# Substitutions in a minibinder against an imelysin-like protein

Our target is an imelysin-like domain-containing protein from an Acidimicrobiia bacterium.

Target sequence: MTRRFIPIVIVLLVAAGCSGEAEDPTATYFEDAAVISTLYEASALTHFTDYRTALEGATAETGDRIFVEANQTLFAGLSDAFDTAVTGLSGLTPPDTAVSEHDAWVSAARALRDVFQDADGQLAQLTEAPAANTVVSGLPLADLQAAYRTACESVAALADGEPVATIACQPPGNGA

Starting minibinder, 67 residues: MEFESEYDAETKILTVKVDGKEKELHKDDLKYLSKASDENFIAIVSFYLNMGFGIFYNKDGEIVSEI

The two are predicted to dock like this:
């Protein structure tokens, strides 16, 4: 008696639910942004974990070479992680209320991608530890990371009240 | 994150000041960076702090500083 009623109603509600979900672009934007931010955080954490593992292999004789090689590998990985985030975020359509914050987030991610891509390219051409250390210490990261975090957090703040996953804006690595 | 740092090559202590608070990183106590040259150590710590990663480990794998 109840089985025949429930299957028919369930099928109709599923079709209507799919249509209704397609009509909520604001929630979809914040859900997709949360996924992209979380994937970036996980990717960056993996690259920093690999970086720490490489550093554990250092000795007094090999330390400078290992640090240079580990930084080059890390910068290539971080550039790829930011490029993936830029691609994902640029494919989204923010709601009108979030356009400025979204564009700032994409721009900050792109700038970080470009800095790490250039740093990787510079390290690939170097054979001397002092020159490589100058590249590492000269990266203009403080302002770029602050811009990324501020933009990410401003988008996350606009998601308040939406039934969506949390946008991840935290620094990706938990130490060296 | 805004920070300042000063390195004393004789003691191998890097003093880091963040938001007016000071922390000391003793290079020879660190798990990963103790074997780096002084210049490499300073560059990597600066890189970590500029990325927003203020966590450093001793040779037992314990956190000795969270900046």
């Amino acid at each position: 008696m109840t089985r025949r009623f429930i299957p028919i109603v369930i099928v109709l509600l599923v079709a209507a639910g799919c249509s209704g979900e397609a009509e909520d672009p604001t929630a979809t934007y914040f859900e997709d942004a949360a996924v992209i931010s979380t994937l970036y955080e996980a990717s960056a954490l993996t690259h920093f974990t690999d970086y720490r593992t490489a550093l554990e292999g250092a000795t007094a004789e090999t330390g400078d070479r290992i640090f240079v090689e580990a930084n080059q590998t890390l910068f290539a990985g971080l550039s790829d992680a930011f490029d993936t985030a830029v691609t994902g975020l640029s494919g989204l359509t923010p709601p009108d209320t979030a356009v400025s914050e979204h564009d700032a987030w994409v721009s900050a991610a792109r700038a970080l991608r470009d800095v790490f891509q250039d740093a990787d390219g510079q390290l690939a051409q170097l054979t001397e530890a002092p020159a490589a250390n100058t590249v590492v210490s000269g990266l203009p990261l403080a302002d770029l990371q602050a811009a990324y975090r501020t933009a990410c957090e401003s988008v996350a703040a606009l998601a308040d009240g939406e039934p969506v996953a949390t946008i991840a804006c935290q620094p990706p690595g938990n130490g060296a | 994150m805004e920070f300042e740092s000063e390195y004393d090559a004789e003691t191998k202590i890097l003093t880091v000041k963040v938001d007016g608070k000071e922390k000391e990183l003793h290079k020879d106590d660190l798990k990963y960076l103790s074997k780096a040259s002084d210049e490499n150590f300073i560059a990597i710590v600066s890189f970590y702090l500029n990325m927003g990663f203020g966590i450093f480990y001793n040779k037992d794998g314990e956190i000795v500083s969270e900046i």

Every structure and binding outcome here comes from computation rather than measurement.

## Y48T and F53M

We begin with binder Tyr48, which rests against target Phe48, Tyr51 and Ala176, and binder Phe53, which meets target Phe48, Pro171 and Pro172. Now, when it comes to Y48T with F53M, predicted binding gets worse. No reliable complex emerges. Removing both rings may leave target Phe48 poorly covered, though we cannot separate the two effects.

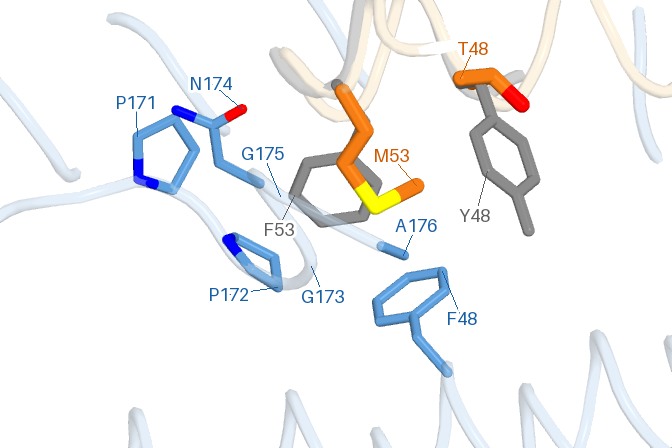
Y48T and F53M near target Phe48, Pro171 and Pro172, with old side chains in gray, new ones in orange and target residues in blue. The close-ups each come from a single predicted structure, whose polar contacts are dashed; the text goes by what most predictions agree on, which may be fewer bonds.

## M51T and F53V

Binder Met51 reaches target Phe116, Leu141 and Gln145 and hydrogen-bonds to Gln145 through backbone, while Phe53 sits in the loop just beyond it. M51T with F53V likely disfavors complex formation. The model cannot place this binder with confidence. Both replacements are short and branched, so lost reach is a plausible cause.

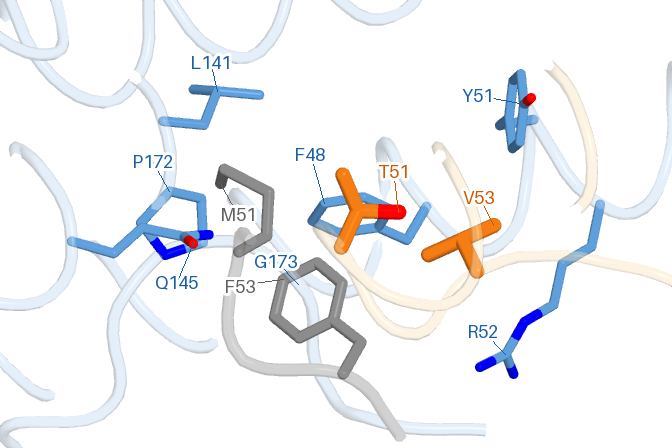
M51T and F53V near target Phe48, Leu141, Gln145 and Pro172.

## A43Q and I44M

In the binder's helix, Ala43 only grazes target Asn133, Val136 and Ser137, and Ile44 leans on target Phe67. Per the model, A43Q with I44M probably impairs recognition of the target. The docking becomes uncertain. Longer side chains might crowd this face of the helix, but either could be responsible.

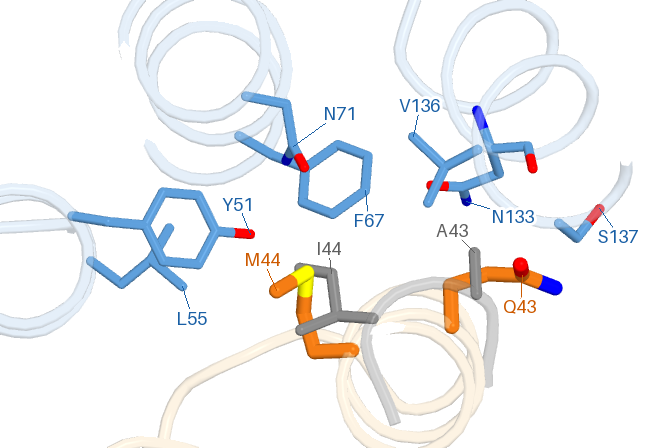
A43Q and I44M near target Phe67, Asn133, Val136 and Ser137.

## M51Y

Here we change only binder Met51, the partner of target Phe116, Leu141 and Gln145. What M51Y does to predicted binding is weaken it. There is no trustworthy arrangement to inspect. Perhaps a rigid ring with a hydroxyl cannot fit where flexible methionine does. The starting sequence remains the working design.

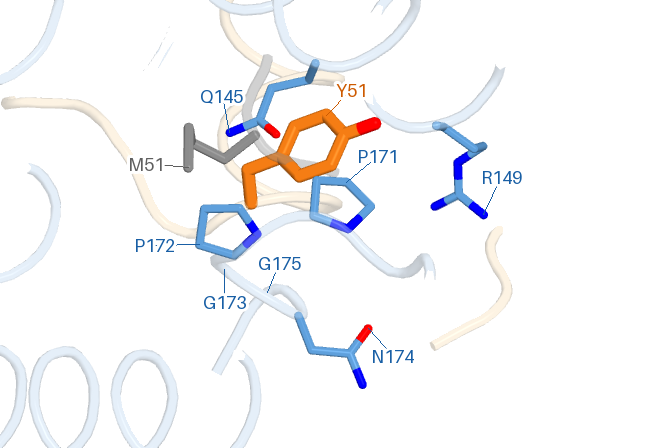
M51Y near target Gln145, Arg149 and Pro171.

## Y32E

Binder Tyr32 lies in a loop, against target Arg52, Glu56 and Ala176. With Y32E applied, binding to the target is presumably enhanced, and by a large margin.

Glu32 touches target Arg52, Leu55 and Glu56. Elsewhere, binder Ala43 settles against target Asn133, and binder Tyr48 lets go of target Phe48 and Ala176. A negative charge beside Arg52 is a reasonable explanation, although this structure shows no salt bridge between them and the target's acidic Glu56 is close too. We carry Y32E forward in the working design.

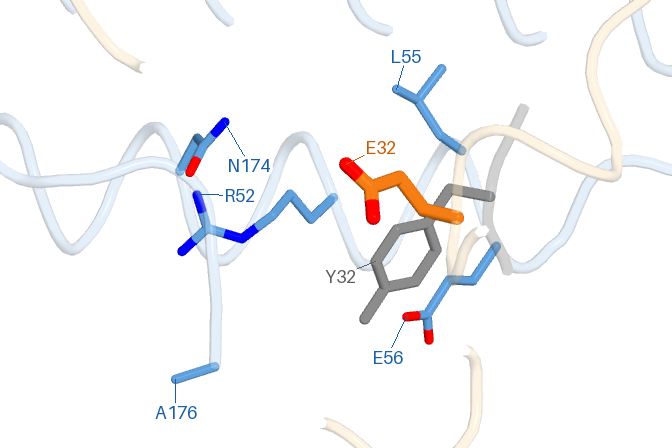
Y32E near target Arg52, Leu55 and Glu56.

## K35R and F53L

Binder Lys35 hydrogen-bonds to the backbone of target Glu56. Binder Phe53 now covers target Phe48 and the loop from Pro171 to Asn174. For this binder, K35R with F53L is predicted to hinder binding severely.

Arg35 loses the hydrogen bond and just brushes the target. Leu53 keeps target Phe48, Pro171 and Gly173 and makes a backbone hydrogen bond to Asn174, but gives up Pro172. Binder Glu32 gains a salt bridge to target Arg52, which apparently cannot offset the lost bond, the lost ring, or both.

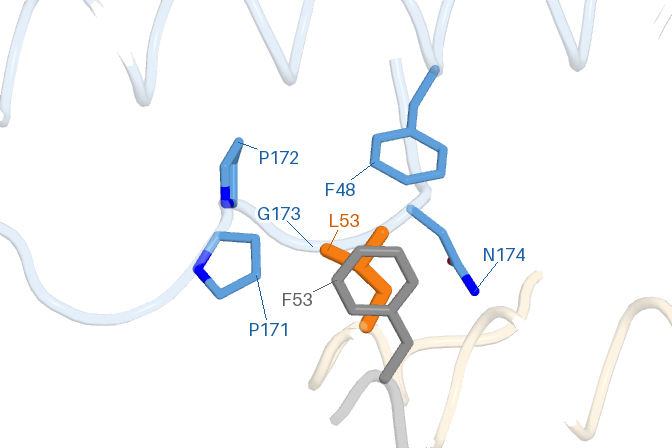
F53L near target Phe48 and the loop from Pro171 to Asn174.

## N50S

Binder Asn50, late in the helix, rests on target Leu141. Now, when it comes to N50S, predicted binding gets much worse. The model finds no dependable way to dock it. That one modest contact hardly explains so large a drop, and the cause stays open.

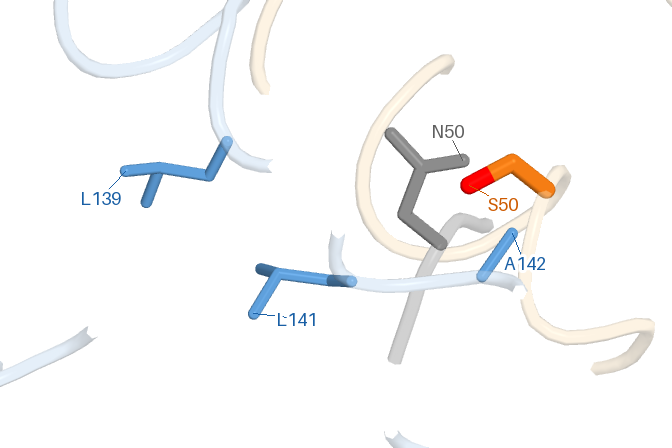
N50S, laid onto the earlier design's pose, near target Leu139, Leu141 and Ala142.

## E32K

We return to binder Glu32, beside target Arg52, Leu55 and Glu56, and reverse its charge. E32K likely disfavors complex formation, and strongly so. No convincing complex forms in the model. Lysine could in principle pair with Glu56, so the result suggests that the charge of Arg52 matters more here.

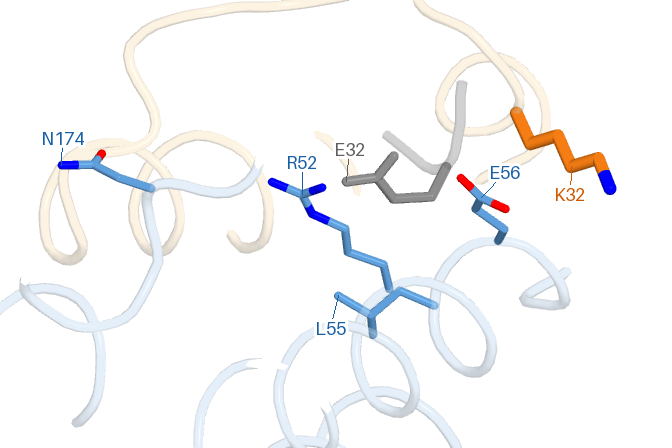
E32K near target Arg52, Leu55 and Glu56.

## E32M

Next, the same binder glutamate gives way to an uncharged side chain of similar length. Per the model, E32M probably impairs recognition of the target substantially.

Met32 still touches target Arg52, Leu55 and Glu56, and adds Ala176. So filling the space seems insufficient. Tyrosine, lysine and methionine all trail glutamate, which points toward the negative charge as the useful feature. The working design keeps Glu32.

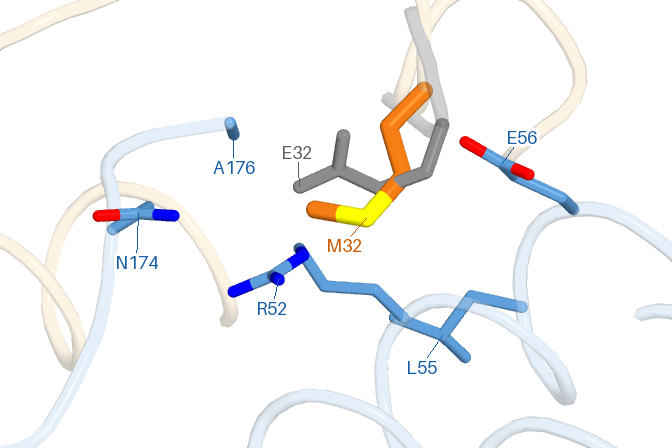
E32M near target Arg52, Leu55, Glu56 and Ala176.

## A36F and Y57R

Binder Ala36 is a loop residue with no consistent target contact, and binder Tyr57, on a strand, touches target Gly175. What A36F with Y57R does to predicted binding is strengthen it.

Phe36 spreads across target Leu55, Ala58, Gly63, Ile66 and Phe67, while Arg57 has no stable partner on the target. Binder Glu39 gains a backbone hydrogen bond to target Asn133, and binder Asn40 loses its bond to target Asp64. Covering a hydrophobic patch with a ring is the appealing explanation, but neither substitution is tested alone. Both enter the working design.

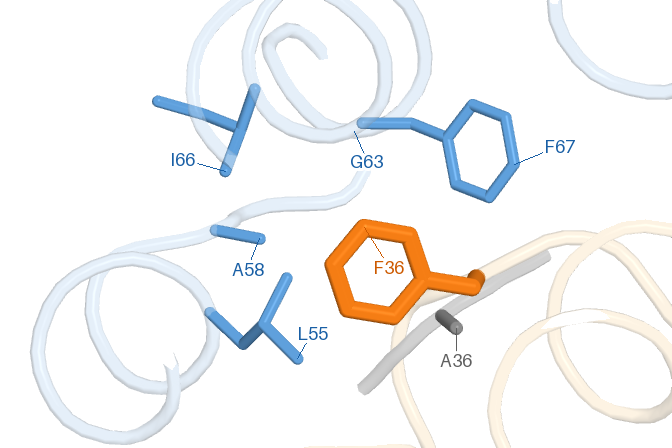
A36F near target Leu55, Ala58, Gly63, Ile66 and Phe67.

## E39Y and M51T

Binder Glu39 has that backbone bond to target Asn133, and binder Met51 now contacts target Phe48, Phe116, Leu141 and Gln145. With E39Y and M51T applied, binding to the target is presumably reduced, and sharply. The binder's placement is too uncertain to read. Threonine again may be too short at position 51, though the added bulk at 39 could contribute.

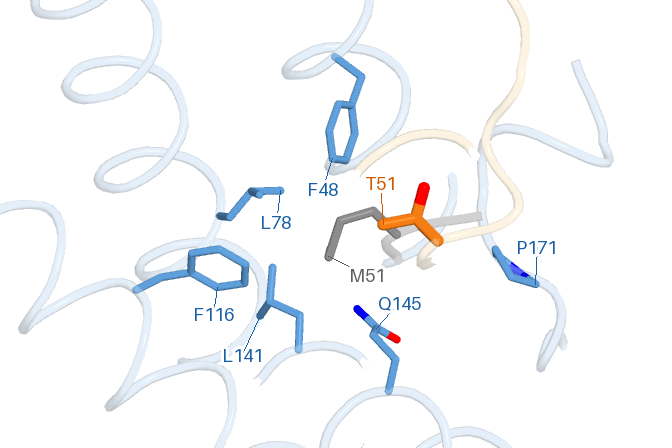
M51T, laid onto the earlier design's pose, near target Phe48, Phe116, Leu141 and Gln145.

## E32Y and F47Y

In this model of the working design, binder Glu32 forms a salt bridge with target Arg52. Binder Phe47 nestles among target Phe48, Leu74, Phe75, Phe116, Leu139 and Leu141. For this binder, E32Y with F47Y is expected to hinder binding greatly.

We get no credible complex. Undoing Y32E may be enough to explain that, and a hydroxyl in the greasy pocket around position 47 could add to the cost.

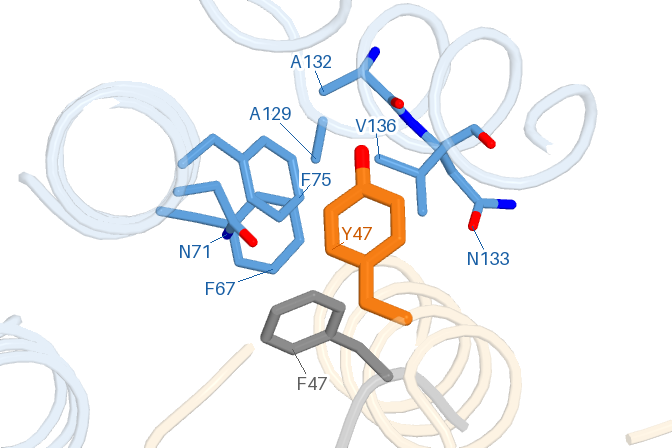
F47Y near target Phe67, Asn71, Phe75 and Val136.

## A43E and N50L

Binder Ala43 now lies against target Phe67, and binder Asn50 against target Leu141 and Ala142. Now, when it comes to A43E with N50L, predicted binding gets far worse.

Glu43 touches target Phe67 and Ser137, while Leu50 keeps only Ala142. Binder Phe36 slips off target Ile66, and binder Phe47 off target Leu139, despite some new packing elsewhere. A charged group against Phe67 may displace the helix, but Leu50 could share the blame.

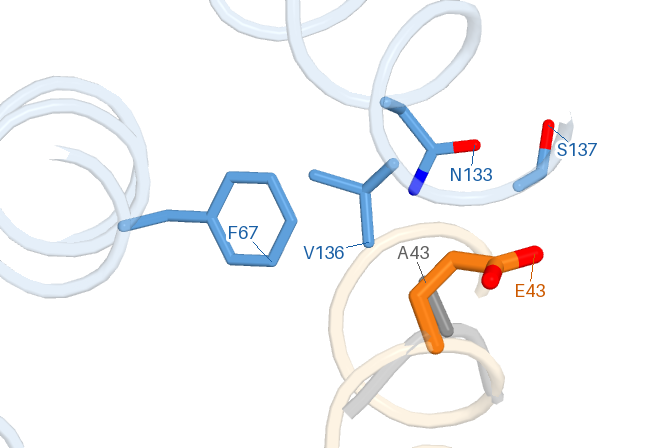
A43E near target Phe67, Asn133, Val136 and Ser137.

## I44V and M51S

Binder Ile44 spans target Leu55 and Phe67, and binder Met51 fills the space by target Phe48, Phe116, Leu141 and Gln145. I44V with M51S likely disfavors complex formation to a large degree.

Val44 reaches only Phe67. Ser51 makes a backbone hydrogen bond to Gln145 but has none of methionine's packing. Trimming both side chains probably leaves hydrophobic target surface uncovered.

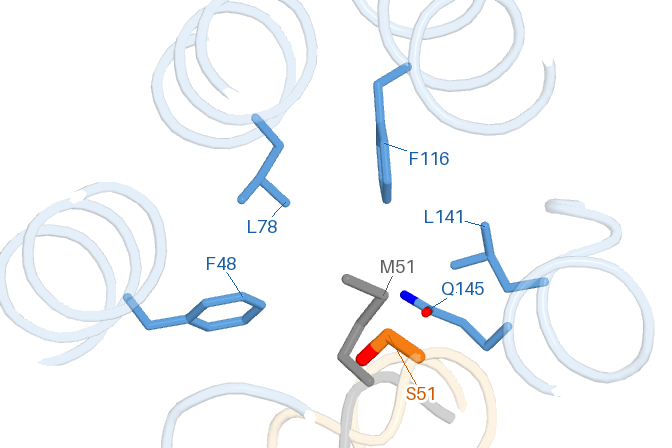
M51S near target Phe48, Leu78, Phe116, Leu141 and Gln145.

## E39L

Binder Glu39 meets the target only through its backbone hydrogen bond with Asn133. Per the model, E39L probably leaves recognition of the target intact.

Leu39 keeps that bond. Binder Asn40 regains its bond to target Asp64, while some packing further along the helix drops away. The charge at 39 thus looks dispensable, but with no clear gain, the working design retains glutamate.

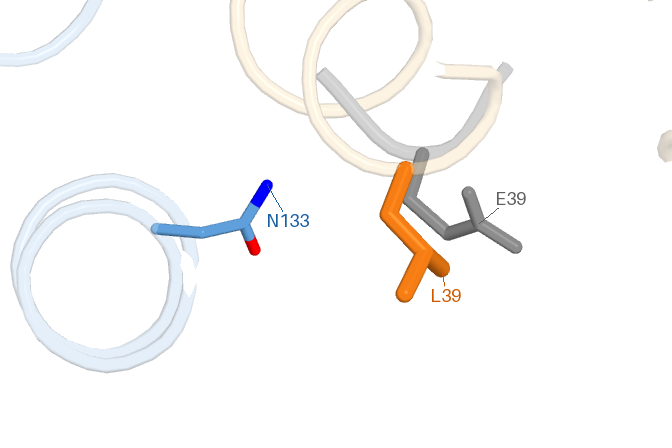
E39L beside target Asn133.

## F36L and E39W

Binder Phe36 covers the target patch around Leu55, Ile66 and Phe67, and binder Glu39 sits by target Asn133. What F36L with E39W does to predicted binding is weaken it drastically.

The model settles on no reliable binding mode. Leucine may cover the patch less well than a flat ring, or tryptophan may be too large at 39, even though leucine is tolerated there.

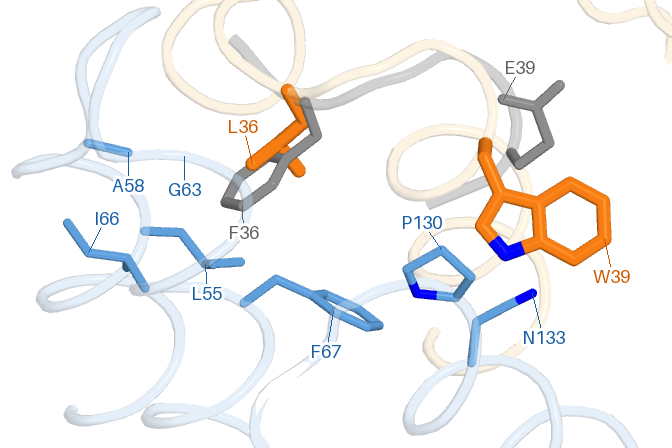
F36L and E39W near target Leu55, Ile66, Phe67 and Asn133.

## N50S alongside Phe36 and Arg57

Binder Asn50 touches target Leu141 and Ala142, and we try serine again in the updated working design. With N50S applied, binding to the target is presumably maintained.

Ser50 keeps Leu141 and loses Ala142. The same substitution was very costly earlier, so its effect appears to depend on context. Perhaps the added grip around binder Phe36 makes this edge less critical. The working design stays unchanged.

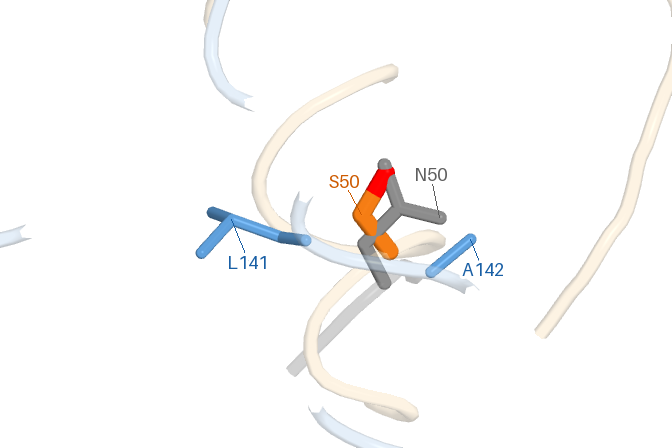
N50S near target Leu141 and Ala142.

## F47L and F53H

Binder Phe47 occupies the pocket lined by target Phe48, Leu74, Phe75, Phe116, Leu139 and Leu141. Binder Phe53 touches target Phe48, Pro172 and Gly173. For this binder, F47L with F53H is predicted to help binding.

Leu47 contacts just target Tyr51 and Phe75, while His53 meets target Phe48, Arg52, Gly173 and Ala176. Binder Tyr48 picks up target Phe48 and Leu55, and binder Met51 trades target Leu141 and Gln145 for Pro172. A smaller residue at 47 may let the helix reseat, while histidine keeps a flat ring that suits more polar neighbors. The credit belongs to the pair, and we keep both.

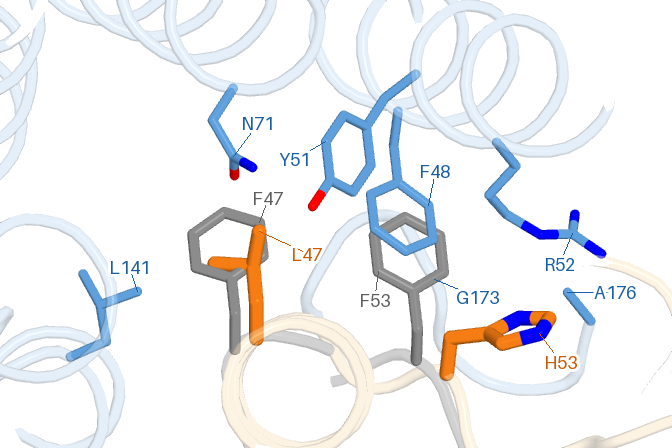
F47L and F53H near target Phe48, Tyr51, Arg52, Gly173 and Ala176.

## What this target wants from a binder

The best design carries Y32E, A36F, F47L, F53H and Y57R. Its interface is modelled with confidence, and its predicted binding is far better than the starting design's.

Final sequence: MEFESEYDAETKILTVKVDGKEKELHKDDLKELSKFSDENFIAIVSLYLNMGHGIFRNKDGEIVSEI

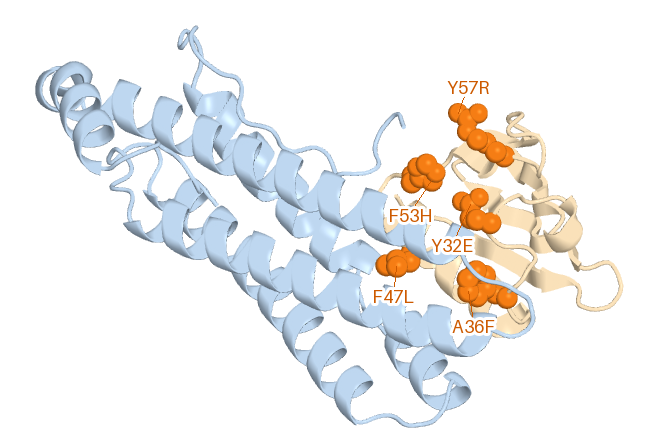
The final complex, with the target in pale blue, the binder in pale orange and side chains that differ from the start as orange spheres.

The predictions favor a hydrophobic binder face with charged residues at its rim. At binder position 32 they favor glutamate over tyrosine, lysine or methionine. This is the clearest single gain, although in the final structure Glu32 lies against the like-charged target Glu56, with no bridge to Arg52. Binder Lys31 supplies a salt bridge to Glu56.

Most other lessons come from paired substitutions and are more tentative. The favored binder has Phe36 and Ile44 covering target Leu55 and Phe67, with a small Ala43 alongside. Nonpolar Leu47 meets target Tyr51 and Phe75. Tyr48, flexible Met51 and a ring at 53 gather around target Phe48, with Met51 also making a backbone bond to target Gly173. Binder position 39 tolerates leucine, and 50 tolerates serine only in some contexts.

The predictions advise against losing the acid at binder position 32 and against shortening Met51 or swapping it for tyrosine. They also disfavor the combinations that enlarge Ala43, put an aromatic ring at 39, or remove the ring at 53.